Interviewer: The target is a HicB family antitoxin from a type II toxin-antitoxin system in Bacillota.

Target sequence: MYKDVYIFPAIFDYADDGISIEFPDLPGCLSCASTDEEALYMAQDVLKGFLVCMEKENEEIPKPTPLKDIKEEENQRAVLIEVCVASLREKNKNKFVKKTLSIPYYLNVEAERAGINFSQALQVALKEKLNIN

Starting antibody Fv, numbered sequentially along each chain: VH: QVQLVESGGGLVQPGRSLRLSCAASGFKISHYAMHWVRQVPGKGLEWVSGIGRFGSHTVYADFVKGRFTIARDNAKNSLFLQMNSLRAEDTALYYCAKNGGFGEKSPRAMVVWGQGTTVTVSS VL: AIQMTQSPSSLSASVGDRVTITCRTSQTVRDKLNWYQQKPGKAPKLLIYDASNLQSGVPSRFSGSGYGTDFTLTISSLQPEDFATYFCQQTRKFRVAFGQGTKVEIK

The two are predicted to dock like this:
């Protein structure tokens, strides 16, 4: 049974020119970064994509190794990475939810006069803010 | 059968541009890290650039200095190297290489190589 | 960047000889070191991954060892088809690097 949320330990391996990222339980789940902030983002991104691929291929997702059991070598730090994969699943891409929002009265009047589809306009704005296309 | 085929090499003048292609067959290119590696005849291998699984990150050798761009087109199952501002020292045989993937024993090794495409930068 | 130095640059040996090639790195790469064989006019071929693991289809006369900064590729009994150039490669970093190569000539 596939989960919506996973937590796996990553190894951040520090060198002179950057950080190498790997997941001990997921061979081939690799990335890199220049800073700790970027490393966290890149680790989350690669883990999501890797798990979605495993799910598509009907692969069994392994049980994460407990953080306390991860062996850190010189210049390594173990970091727990949490990801949600539910939004990346094909079966969830066409689901809609309702949101109740407040907007300024003048915007509502002008938007209705122009025939704007509020749901579609919101989706475009959100995709742009999330850098999704 | 797993295969990589490079193309797009040729003779070009310094300062000009060239776009190399690498067509993959027998596997989905999106599932693997991919690399460009070059070799001057009679000399060693020199790593040029790599692109991670799903295109999530790209890295370049220091000598590239912003002149080359690695890209992947998953719909065409192809890898590309856009080479701008070419210099004489960029003359080499350019290989495309595929890393091992998830579920394979060697996810960091270049397990499949193409035969290469020759780039010559000369006046 | 991690510097890779192979020794020797070239060697000549007879069929049946034991051949040893070394690779030294400027920083630890732990066990993340691969060996490739390249025959004239051909693309490189993976022999050994992660210091000591034999790639599928590679003859058992090839072996690798090492950890940290010093690594060895050994051919236990050199065969005529082993005429080639051998390269080490570190993969501790996604930004990989190759050694300069060792040419093995059979005499």
């Amino acid at each position: 049974m596939y989960k919506d949320v996973y937590i796996f330990p990553a190894i951040f391996d520090y060198a002179d020119d950057g950080i190498s990222i790997e997941f001990p339980d997921l061979p081939g789940c690799l990335s890199c970064a220049s800073t700790d902030e970027e490393a966290l983002y890149m680790a989350q991104d690669v883990l999501k994509g890797f798990l979605v691929c495993m799910e598509k291929e009907n692969e069994e997702i392994p049980k994460p190794t407990p953080l306390k059991d991860i062996k850190e070598e010189e210049n390594q730090r173990a970091v727990l990475i949490e990801v949600c994969v539910a939004s990346l699943r094909e079966k969830n891409k066409n689901k809609f939810v309702k949101k109740t929002l407040s907007i300024p009265y003048y915007l509502n009047v002008e938007a209705e006069r122009a025939g704007i589809n509020f749901s579609q306009a919101l989706q475009v704005a959100l995709k742009e803010k999330l850098n999704i296309n | 059968q797993v295969q990589l085929v490079e193309s797009g090499g040729g003779l070009v003048q310094p300062g000009r541009s060239l776009r190399l292609s690498c067509a993959a067959s027998g596997f989905k290119i999106s599932h693997y890290a991919m690399h460009w590696v070059r070799q001057v005849p009679g000399k060693g291998l020199e790593w040029v650039s790599g692109i991670g699984r799903f295109g999530s990150h790209t890295v370049y050798a220091d000598f590239v200095k912003g002149r080359f761009t690695i890209a992947r087109d998953n719909a065409k199952n192809s890898l590309f190297l856009q080479m701008n501002s070419l210099r004489a020292e960029d003359t080499a045989l350019y290989y495309c290489a595929k890393n091992g993937g998830f579920g394979e024993k060697s996810p960091r090794a270049m397990v499949v190589w193409g035969q290469g495409t020759t780039v010559t930068v000369s006046s | 960047a991690i510097q890779m130095t192979q020794s020797p640059s070239s060697l000549s040996a007879s069929v049946g000889d034991r051949v040893t090639i070394t690779c030294r790195t400027s920083q630890t790469v732990r066990d993340k070191l691969n060996w490739y064989q390249q025959k004239p006019g051909k693309a490189p071929k993976l022999l050994i991954y992660d210091a000591s693991n034999l790639q599928s289809g590679v003859p058992s006369r090839f072996s690798g060892s090492g950890y940290g900064t010093d690594f060895t590729l050994t051919i236990s009994s050199l065969q005529p088809e082993d005429f080639a150039t051998y390269f080490c490669q570190q993969t501790r970093k996604f930004r990989v690097a190759f050694g300069q190569g060792t040419k093995v000539e059979i005499k």

Designer: Every structure and change in binding here comes from prediction rather than measurement.

Interviewer: The first round is light-chain R to K at position 92, in CDR-L3. How does it compare with the start?

Designer: It is predicted to bind more weakly. Neither version docks convincingly, so contacts can't explain why. The start remains the baseline.

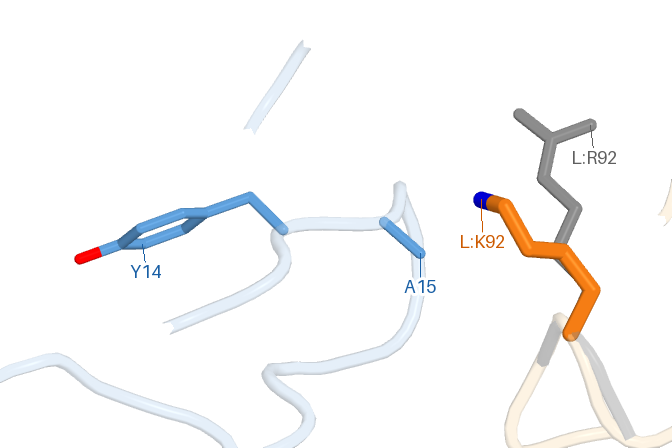
Light-chain R to K at position 92 near target Y14 and A15, with the old side chain gray, the new orange and the target blue. These views use one predicted model apiece and draw its polar contacts as dashes; the discussion ignores those that don't recur across predictions.

Interviewer: Does heavy-chain G to V at position 103, in CDR-H3, improve binding?

Designer: No, predicted binding is about on a par. The baseline has no reliable placement, and the valine finds no lasting partner on the target. Glycine stays.

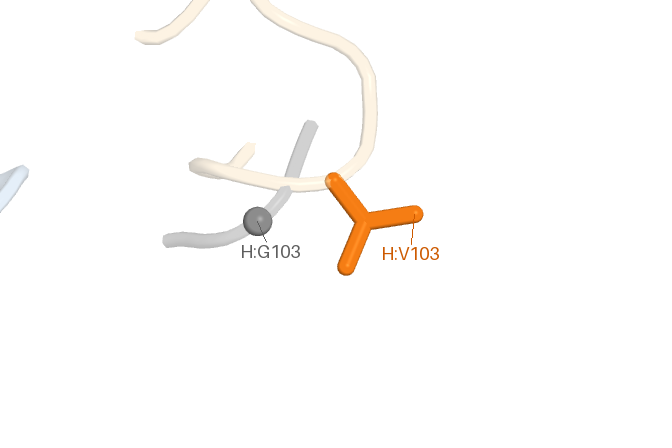
Heavy-chain G to V at position 103, with no target residue close enough to show.

Interviewer: Would heavy-chain S to D at position 56, in CDR-H2, together with G to S at position 103, destabilise the complex?

Designer: Yes, it is likely destabilised, so both are dropped. The binding mode is uncertain before and after, and neither mutation can be blamed individually.

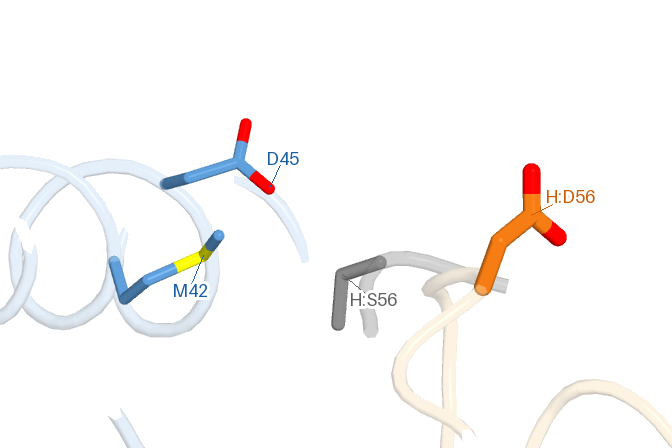
Heavy-chain S to D at position 56, with target M42 and D45.

Interviewer: Assume heavy-chain P to A at position 107, in CDR-H3. Does binding drop?

Designer: No, it's predicted to rise, and this becomes the baseline. The design now has a credible pose, though the alanine makes no consistent contact itself. Removing proline's backbone constraint may let the loop position its other residues better.

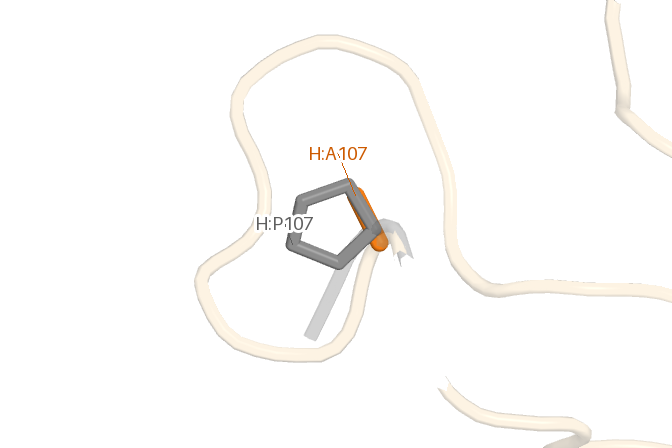
Heavy-chain P to A at position 107, with no target residue within drawing range.

Interviewer: Heavy-chain R to S at position 108, next door: keep or toss?

Designer: Toss; predicted binding worsens sharply. The arginine forms a salt bridge with target E22, and with serine the docking becomes unreliable. A short, neutral side chain presumably can't replace that charge pairing.

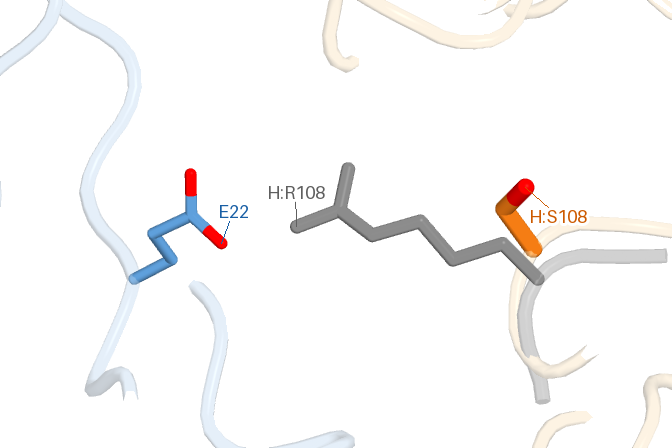
Heavy-chain R to S at position 108, with target E22.

Interviewer: Does light-chain R to K at position 30, in CDR-L1, strengthen or weaken binding?

Designer: It is predicted to weaken it, so arginine stays. It pairs with target D13 and lies against target E73 and Q76, whereas the lysine version has no dependable pose. Both are positive, so arginine's reach and flat guanidinium group probably matter.

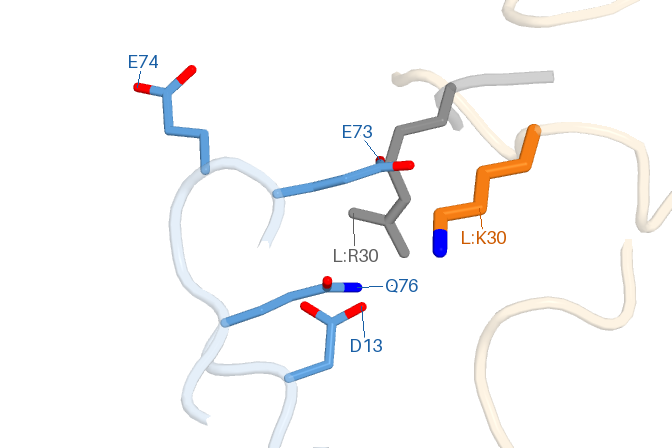
Light-chain R to K at position 30, with target D13, E73, E74 and Q76.

Interviewer: How does light-chain R to K at position 92 fare on the present baseline?

Designer: It is predicted to bind far more weakly and is discarded. Here the arginine has a salt bridge to target D13, and lysine leaves the placement uncertain. Arginine can hydrogen-bond to both oxygens of a carboxylate in a geometry lysine can't copy, which may explain the preference.

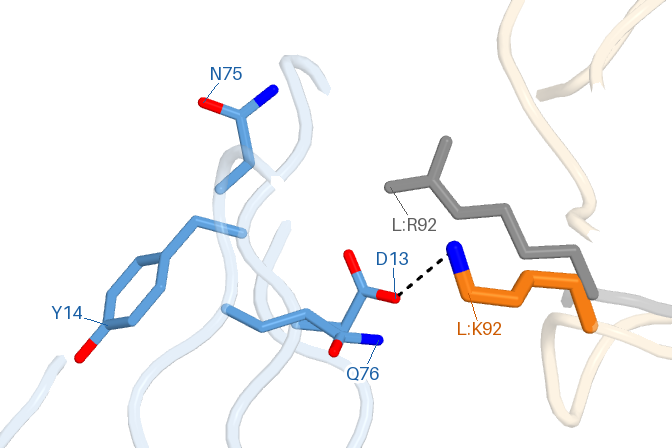
Light-chain R to K at position 92, with target D13, Y14, N75 and Q76.

Interviewer: Is binding improved by heavy-chain G to F at position 52, in CDR-H2?

Designer: Yes, predicted binding improves, giving a new baseline. Glycine has no stable contact, while the ring rests on the target strand at L30, S31 and C32, plausibly covering nonpolar surface left unused.

The antibody also shifts. Heavy-chain F54 meets target G49, and heavy-chain H57 leaves target L30 for C32, hydrogen-bonding to its backbone. Heavy-chain R53 loses its salt bridge to target E59, and heavy-chain S56 its hydrogen bond to the target G28 backbone. The gain may reflect this whole rearrangement.

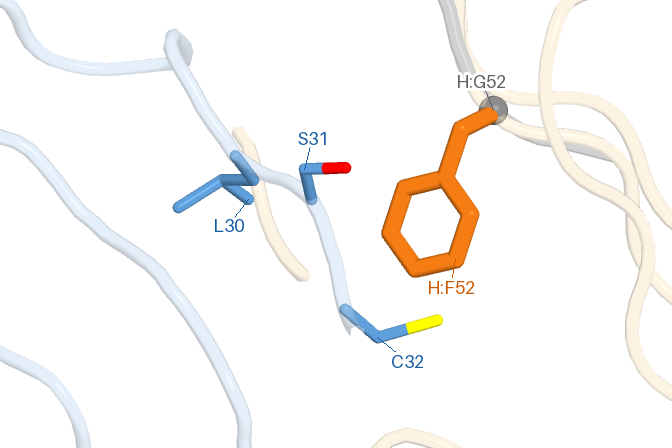
Heavy-chain G to F at position 52, with target L30, S31 and C32.

Interviewer: Would you expect heavy-chain F to Y at position 102, in CDR-H3, to destabilise the complex?

Designer: No, stability likely stays about the same, so phenylalanine remains. It sits against target F50, M54 and E59. Tyrosine keeps those, reaches target C53 and hydrogen-bonds to E59, while the light-chain F94 backbone bonds to target S20. Perhaps the new bonds merely replace ones to water.

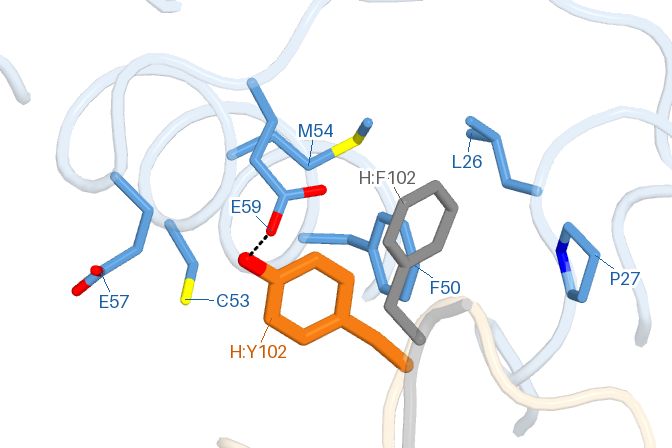
Heavy-chain F to Y at position 102, with target residues including F50, C53, M54 and E59.

Interviewer: Suppose heavy-chain F to L at position 102 comes with light-chain F to Y at position 94, in CDR-L3. Does binding fall?

Designer: No, it's predicted to stay level, and neither is adopted. Leucine retains target F50 but loses M54 and E59. Light-chain F94 touches target D17, G18, I19 and C32. Tyrosine keeps the last three and hydrogen-bonds to the D17 backbone, while its own backbone bonds to target S20. The mutations could offset each other, or both be neutral.

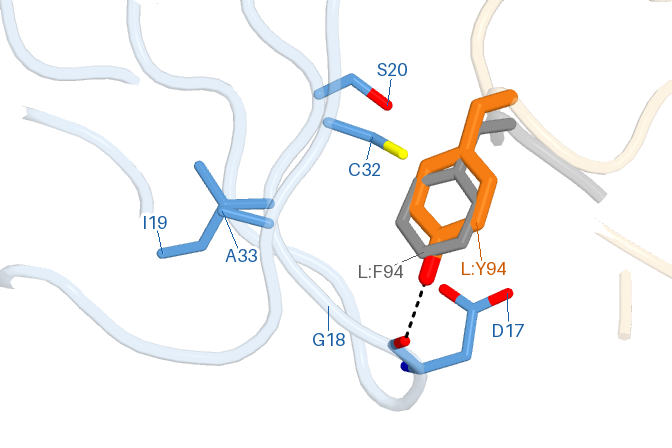
Light-chain F to Y at position 94, with target D17, G18, I19, S20, C32 and A33.

Interviewer: Keep or toss heavy-chain G to N at position 101, in CDR-H3?

Designer: Toss; predicted binding worsens. Glycine only grazes target P27, and asparagine holds no regular contact. That small difference explains little, though the loop may need glycine's flexibility.

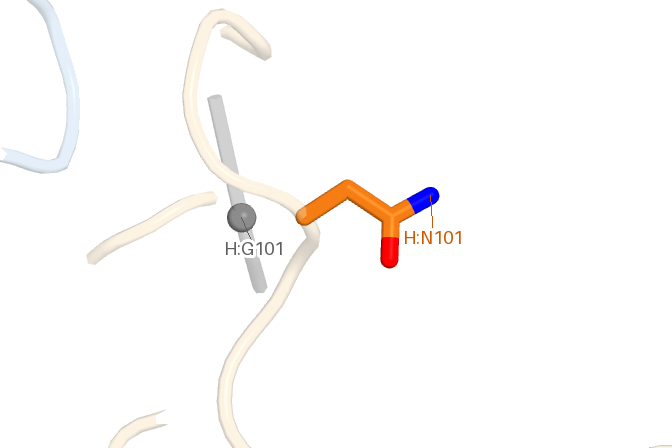
Heavy-chain G to N at position 101, with no target residue near enough to appear.

Interviewer: Is light-chain F to M at position 94, alone, likely to strengthen or weaken binding?

Designer: It is predicted to strengthen it, and joins the baseline. Methionine stays against target D17 and C32, with less contact around G18 and I19, and its backbone hydrogen-bonds to D17. Elsewhere, light-chain Q27 gains a hydrogen bond to target D16. Target E73 gains a salt bridge from light-chain R30 and a hydrogen bond from light-chain framework Y67. A slimmer, flexible side chain may let the light chain settle against these acidic loops.

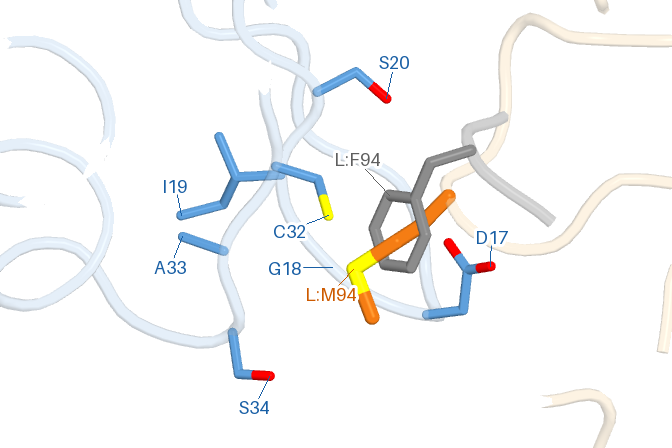
Light-chain F to M at position 94, with target residues including D17, G18, I19 and C32.

Interviewer: Describe binding with heavy-chain F to M at position 102 plus G to M at position 103.

Designer: It is predicted to be tighter, and both carry forward. Heavy-chain M102 keeps target F50 and adds C53, giving up M54 and E59. Heavy-chain M103 preserves glycine's backbone hydrogen bond to target P27 and nestles among target L26, P27, F50, M54 and P62. Heavy-chain R53 also comes against target G28. Filling that hydrophobic patch is a plausible cause, but neither mutation is isolated.

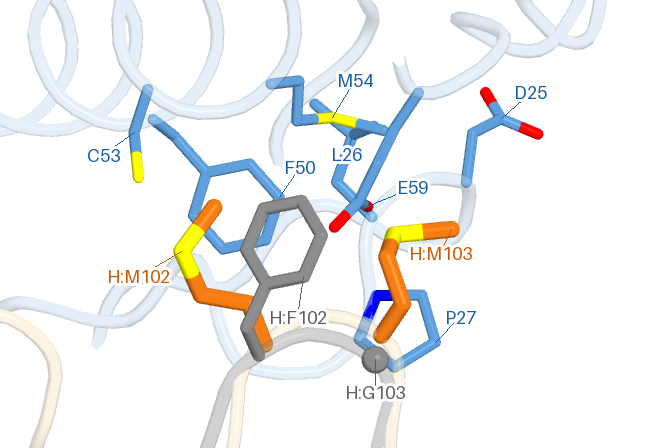
Heavy-chain F to M at position 102 and G to M at position 103, with target residues including L26, P27, F50, C53 and M54.

Interviewer: Does light-chain K to R at position 93, in CDR-L3, improve binding?

Designer: No, predicted binding declines steeply, so lysine stays. It lies along target A15 and D17 and forms a salt bridge with D16. Arginine still touches A15 but pairs with D17 instead. Light-chain Q27 loses its bond to target D16, and light-chain M94 and R95 lose their backbone bonds to D17. Heavy-chain A107 newly touches target P27, apparently too little to compensate. The bulkier group seems to disrupt the network around this loop.

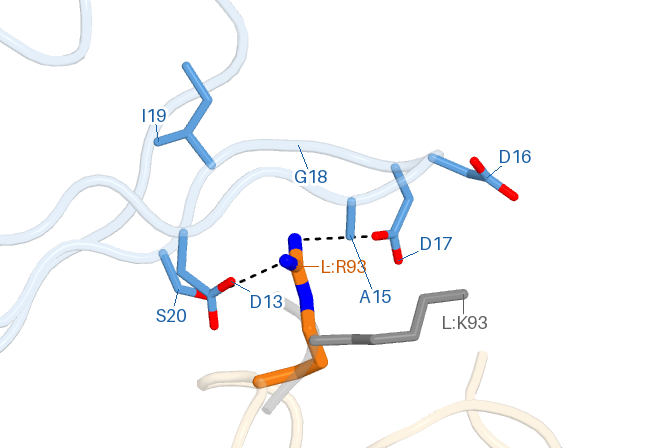
Light-chain K to R at position 93, with target residues including A15, D16 and D17.

Interviewer: Which design is best overall?

Designer: The one with heavy-chain F52, M102, M103 and A107 and light-chain M94. It has a confidently modelled interface and is predicted to bind far better than the start.

Its sequence is: VH: QVQLVESGGGLVQPGRSLRLSCAASGFKISHYAMHWVRQVPGKGLEWVSGIFRFGSHTVYADFVKGRFTIARDNAKNSLFLQMNSLRAEDTALYYCAKNGGMMEKSARAMVVWGQGTTVTVSS VL: AIQMTQSPSSLSASVGDRVTITCRTSQTVRDKLNWYQQKPGKAPKLLIYDASNLQSGVPSRFSGSGYGTDFTLTISSLQPEDFATYFCQQTRKMRVAFGQGTKVEIK

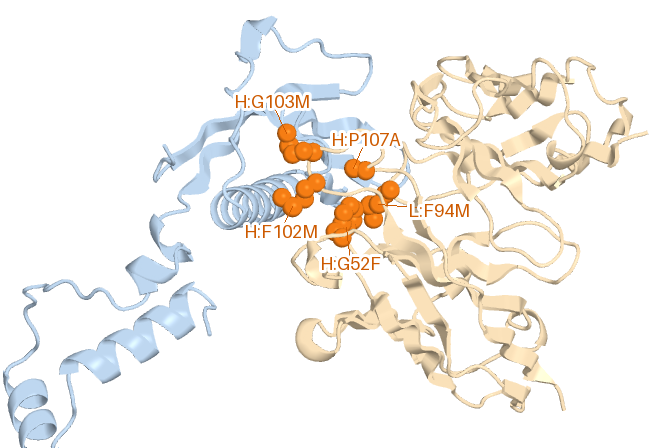
The final complex, with the target pale blue, the binder pale orange and side chains that differ from the start as orange spheres.

Interviewer: What does this target want from a binder?

Designer: The predictions favor specific positive side chains facing its acidic residues: arginine at light-chain 30 and 92 for target D13, arginine at heavy-chain 108 for target E22, and lysine at light-chain 93 for target D16. Light-chain K32 and R95 add salt bridges to target E22 and D17, though neither is varied.

They also favor nonpolar coverage: phenylalanine at heavy-chain 52 on target L30 to C32, methionine at light-chain 94 beside target C32, and the heavy-chain methionine pair at 102 and 103 around target F50. CDR-H3 is predicted to do better with glycine at 101 and alanine at 107.

The predictions argue against swapping arginine and lysine at the light-chain sites tried, or removing the charge at heavy-chain 108. Extra hydrogen bonds alone do not guarantee that a design is predicted to bind more tightly.